The target was mitochondrial ATP synthase subunit s from the nematode Romanomermis culicivorax.

Target sequence: MGPDRACAEWVIRCGGSIRWSRSDELSKEFKSICNKIPGKDYLTAIEATDACVNANGMKHLQNVGKLEYLKFDRCFELNNKALQYLSIAKDSLKQVEIYSCLFSDAGLLHLKDLRKLRILKMGDLPNAVNIDETIEELKSCLPNCDVTYKKYENTLTRPTWMEQIFGRKT

The binder was a 69-residue minibinder that began as: SNELIESLIEQLKAALAAGDFDEAAALLIRIFQEIRQHDGSVGATYKEARDLLEEYVRRSGKVVDPYRN

The site on the target combined helical residues, including W10, R13, N56 and H60, with loops around C52, N54, F76 and E77 and a largely nonpolar patch around W161 and I165. The binder met it mainly through its third helix and the flanking loops. All structures and effects described here were computed from models of the interface rather than measured.

The first design changed G to Y at position 43, in the third helix, where the glycine formed a backbone hydrogen bond with target R13. The substitution was predicted to boost binding, and this design became the running best. The tyrosine lay against target C14, G15 and C52, although the bond to R13 was lost, as was one from binder Y46 to target E77. The ring probably covered surface that glycine had left bare.

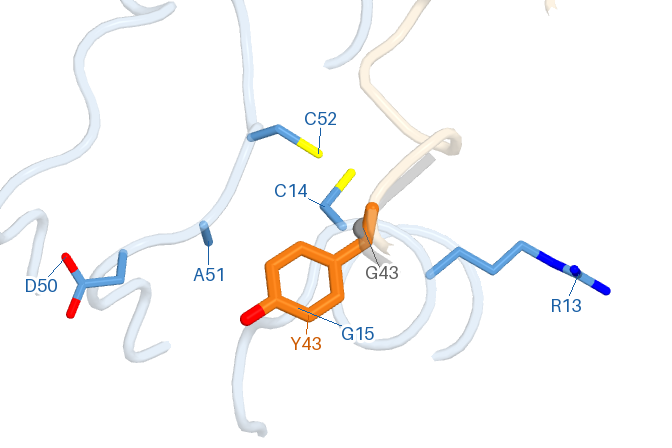
G to Y at position 43, with the old side chain in gray, the new one in orange, and target residues including R13, C14, G15 and C52 in blue. Dashes in these pictures mark polar contacts in a single prediction; only those that persist from model to model count as bonds in the text.

The second design changed H to T at position 38 and L to Y at position 53. The histidine's backbone had hydrogen-bonded to target N54, and the leucine had rested on target W161. Together they boosted predicted binding, and both were carried forward. Binder Y53 stayed on W161, while the T38 backbone bonded to target N54 and N56. Hydrogen bonds also formed from binder R36, D39 and Y43 to target N56, H60 and R13, respectively, while binder R50 lost its links to target D50 and R74. A better-seated loop around position 38 may explain the gain, but neither substitution was tested alone.

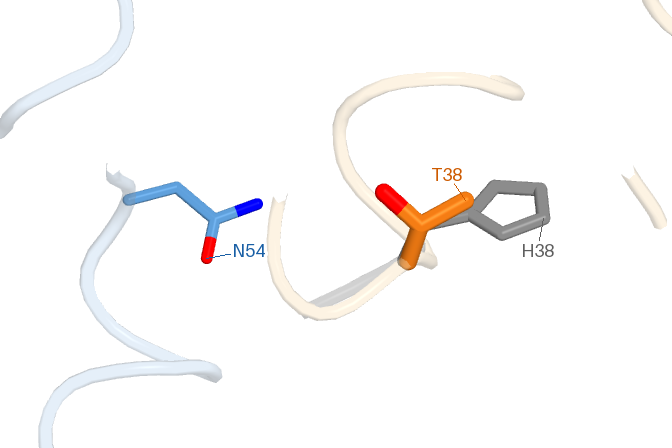
H to T at position 38, beside target N54.

Next came I to V at position 35 and D to S at position 65. The isoleucine, in the second helix, had grazed target N54 and E77, and the aspartate, in the C-terminal loop, had leaned on target I165. Predicted binding was sharply diminished, and the pair was dropped. The binder could not be placed reliably on the target, leaving the cause unclear.

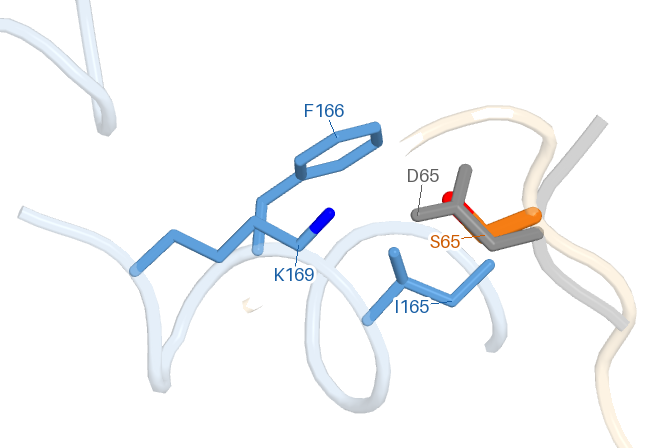
D to S at position 65, overlaid on the earlier design's pose, with target I165, F166 and K169.

The fourth design combined D to H at position 39 with D to L at position 65. Binder D39, in the loop before the third helix, had hydrogen-bonded to target H60 and, through its backbone, to W10, while D65 had touched target I165. This pair was predicted to diminish binding greatly and was not kept. No dependable binding arrangement emerged, and the loss of either aspartate could have been responsible.

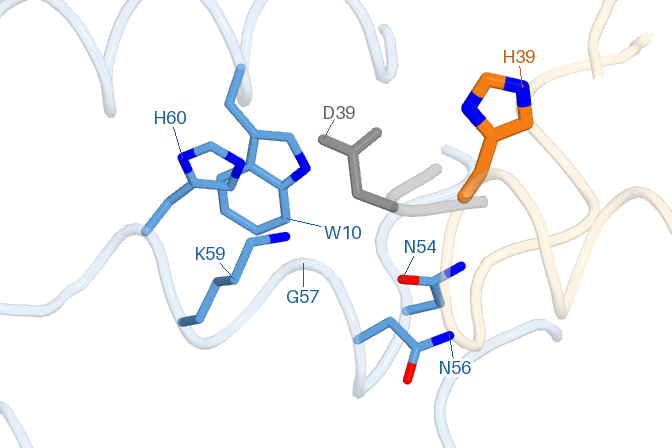
D to H at position 39, overlaid on the earlier design's pose, with target W10, N54, N56 and H60.

In the fifth design, Y to L at position 43 accompanied Y to L at position 46. Binder Y43 had covered target C14, G15 and C52 and bonded to the R13 backbone, and binder Y46 had lain against target C52 and E77. Modelled binding diminished, so both tyrosines stayed. L46 kept its predecessor's partners, but L43 lost target G15 and the bond to R13, and contacts shifted elsewhere. Flat aromatic rings may cover this surface better than the shorter, branched leucine.

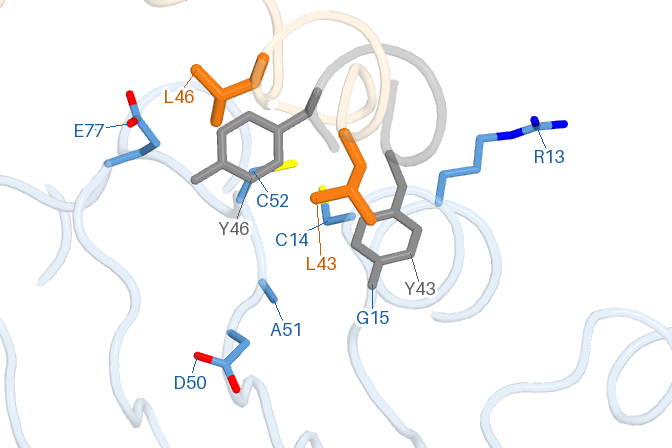
Y to L at positions 43 and 46, near target R13, C14, G15, C52 and E77.

The sixth design changed G to W at position 40, a loop residue that had only brushed target R13, C14, C52 and N54. It was predicted to diminish binding and was set aside. The tryptophan reached target E9, W10, R13 and H60, but the backbones of binder R36 and T38 lost their bonds to target N56, and that of D39 lost its bond to target W10. The bulky ring apparently gained contact at the cost of displacing the loop.

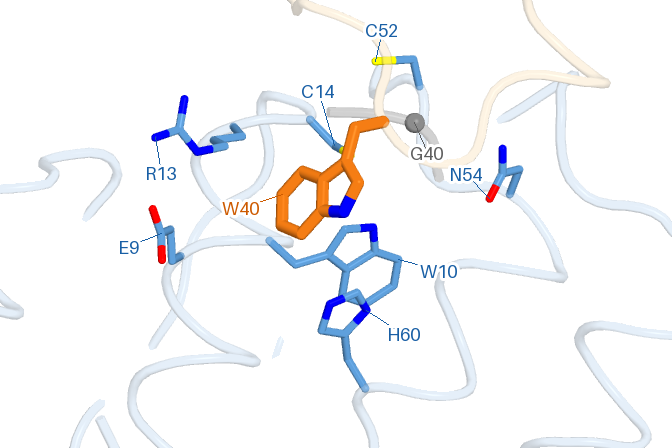
G to W at position 40, with target E9, W10, R13 and H60.

A change of D to E at position 39 followed, lengthening the residue that bonded to target W10 and H60. The result was diminished predicted binding, and the running best stood. The glutamate kept the backbone bond to W10 and settled against target N56 and G57, but no longer bonded to H60. Because the charge was the same, side-chain length probably mattered here.

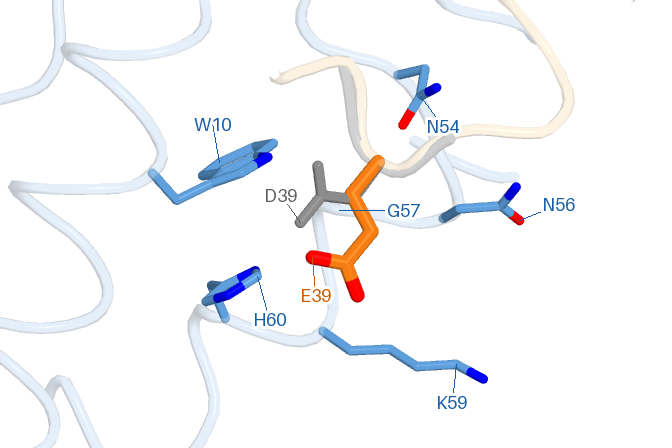
D to E at position 39, alongside target W10, N56, G57 and H60.

The eighth design paired D to N at position 39 with R to K at position 50. The aspartate had bonded to target W10 and H60, and the arginine, in the third helix, had contacted target F76 and W161. Binding was predicted to diminish severely, and neither substitution was retained. The model found no reliable placement for the binder. Removing the aspartate's charge or the arginine's broad, flat end may have been costly, though the effects could not be separated.

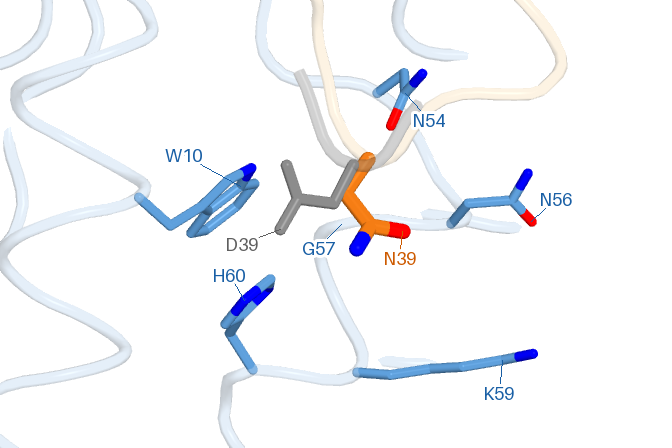
D to N at position 39, with target W10, N54, N56 and H60.

The ninth design changed Q to E at position 11, in the first helix, and T to S at position 45, in the third. Neither original residue had made consistent contact with the target. The pair was predicted to boost binding and joined the running best. The new residues also made no lasting contact, but binder E54 gained contact with target P159 and hydrogen bonds to T160, while binder R50 left target W161. Any benefit was presumably indirect, perhaps through a small shift of the third helix.

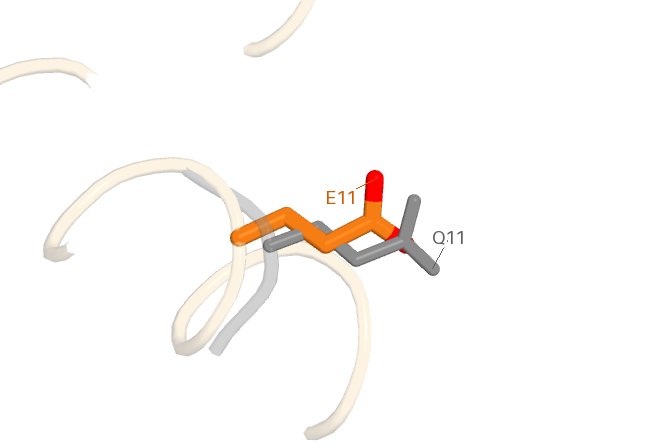
Q to E at position 11, with no target residue near enough to be drawn.

The tenth design introduced Q to E at position 37 and Y to Q at position 46. The glutamine had skimmed target N56, and the tyrosine had sat against target A51, C52 and E77. These substitutions diminished computed binding and were discarded. The E37 backbone bonded to target N56, Q46 bonded to target E77 but lost A51, and binder R50 gained polar links to target R74 and E77. The added polar contacts may not have repaid the loss of the aromatic ring.

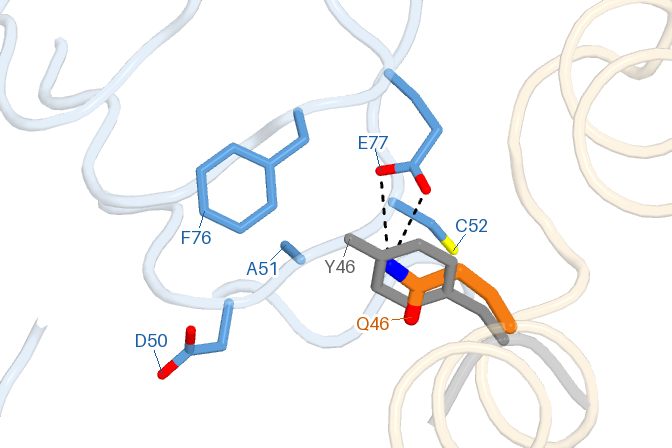
Y to Q at position 46, beside target A51, C52, F76 and E77.

The next design changed S to G at position 41, where the loop serine had rested against target R13. Predicted binding diminished relative to the running best, and the serine was kept. The glycine backbone bonded to R13, which also formed a salt bridge with binder D39 and touched binder V42, but binder Y43 came away from target C52. A more flexible loop may have rearranged at the expense of the tyrosine's fit.

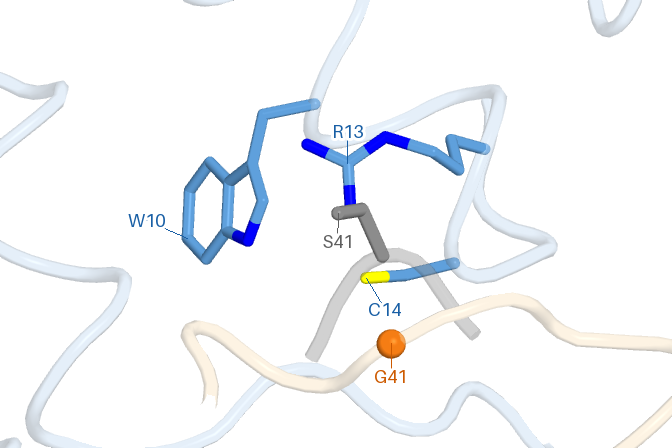
S to G at position 41, near target W10, R13 and C14.

The twelfth design combined Y to H at position 46 with K to I at position 62. The tyrosine had contacted target A51, C52 and E77, whereas the lysine had scarcely reached target Q164. This design was predicted to diminish binding greatly and was abandoned. Its position on the target was uncertain. The result fitted a preference for tyrosine at position 46, although every replacement there came with another substitution.

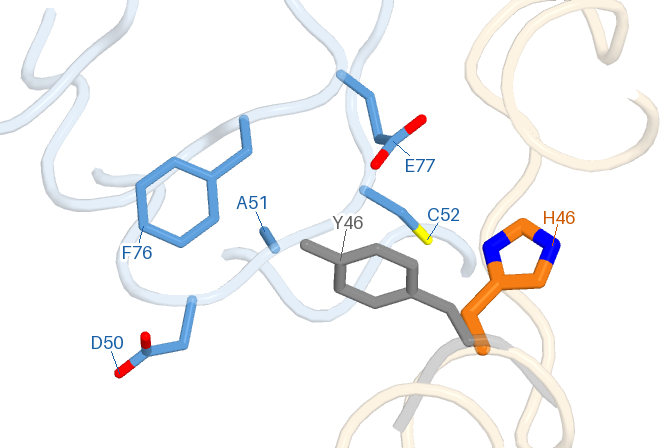
Y to H at position 46, overlaid on the earlier design's pose, with target A51, C52, F76 and E77.

The thirteenth design changed V to K at position 42, a loop residue in marginal contact with target R13 and C52. The lysine was predicted to diminish binding, so the valine remained. The lysine made the same faint contacts, and the interface offered no explanation for the loss.

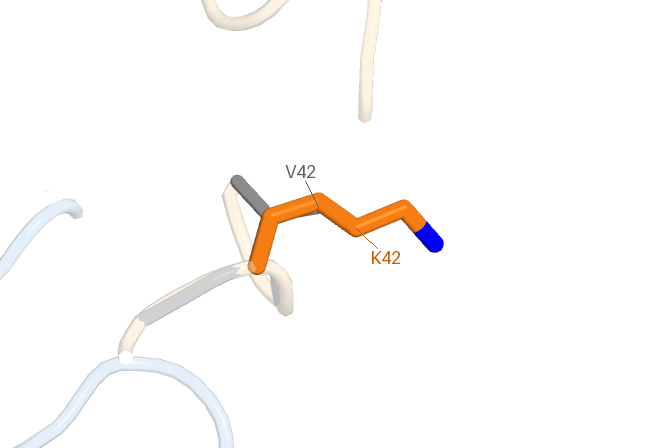
V to K at position 42, with no target residue near enough to be drawn.

In the fourteenth design, G to Q at position 40 accompanied Y to V at position 43. The glycine had lightly touched target R13, C14, C52 and N54, and the tyrosine had bonded to target R13 and covered C14, G15 and C52. Predicted binding diminished steeply, leaving the running best in place. No trustworthy complex was obtained, but crowding the loop and removing the ring were both plausible causes.

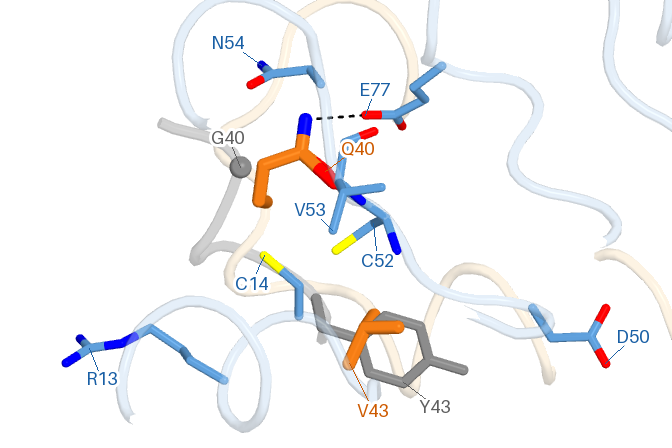
Y to V at position 43 and G to Q at position 40, with target R13, C14, C52 and N54.

The fifteenth design changed Y to D at position 67. This tyrosine, in the C-terminal loop, had nestled among target F76, E77, L102 and W161 and hydrogen-bonded to E77. Predicted binding was essentially unchanged, and the substitution was not adopted. The aspartate only grazed target L102, but binder R50 formed a salt bridge with target E77, and the binder G61 backbone bonded to target Q164. These contacts may have offset the missing ring.

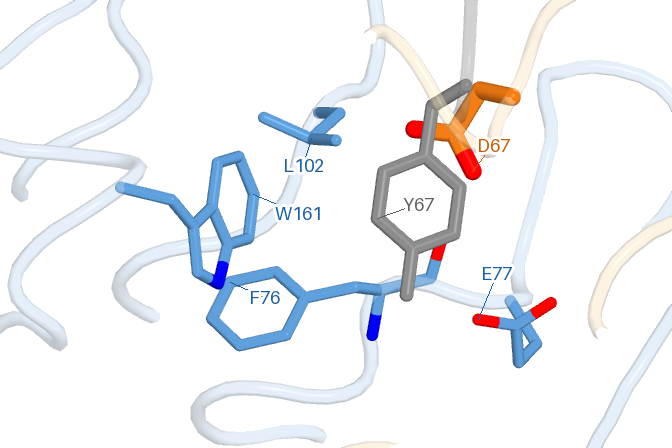
Y to D at position 67, alongside target F76, E77, L102 and W161.

The sixteenth design paired G to L at position 40 with V to I at position 63. The glycine had lain just within reach of target R13, C14, C52 and N54, and the valine had contacted target Q164 and I165. The pair was predicted to diminish binding strongly and was rejected. L40 made no lasting contact, I63 lost target I165, and the binder's backbone bonds to target N56 and W10 disappeared. Tryptophan at position 40 had broken the same bonds, suggesting that this loop accommodated a large side chain poorly there.

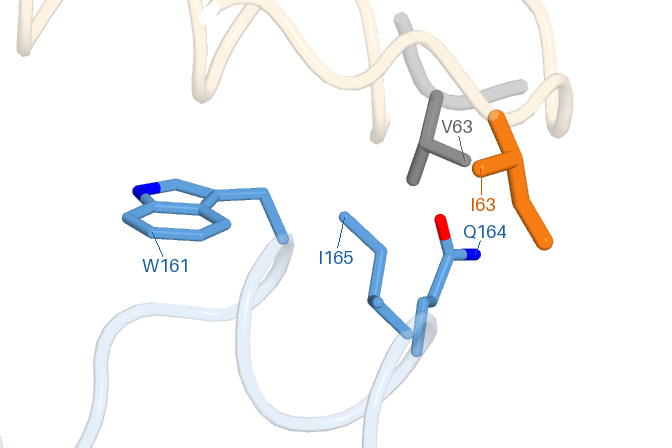
V to I at position 63, near target W161, Q164 and I165.

The best design overall was the ninth, which carried Q to E at position 11, H to T at position 38, G to Y at position 43, T to S at position 45 and L to Y at position 53. Together these were predicted to boost binding greatly over the start.

Final sequence: SNELIESLIEELKAALAAGDFDEAAALLIRIFQEIRQTDGSVYASYKEARDLYEEYVRRSGKVVDPYRN

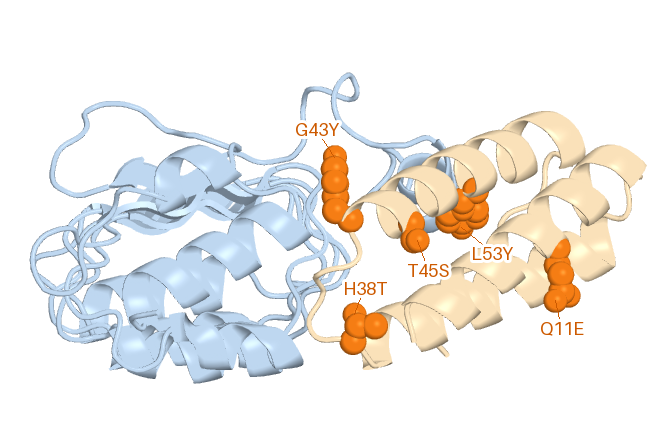
The whole final complex, with the target in pale blue, the binder in pale orange, and side chains that differ from the start as orange spheres.

The predictions favored a binder whose backbone at positions 36, 38 and 39 hydrogen-bonded to target N54, N56 and W10, with a short aspartate at 39 reaching target H60, glycine at 40 and serine at 41. In the third helix they favored tyrosine at 43 over target C14, G15 and C52, the only gain traced to a single substitution, and probably tyrosine at 46 against target A51, C52 and E77. Farther along, binder R50 paired with target D50, binder E54 bonded to target T160, and binder Y53, V57 and V63 supplied aromatic and nonpolar surface to the target's W161 and I165 patch. Binder Y67 proved replaceable despite its broad contact. The predictions disfavored large side chains at 40, glutamate at 39, glycine at 41 and lysine at 42, as well as every paired substitution that removed binder D39, Y43, Y46 or D65.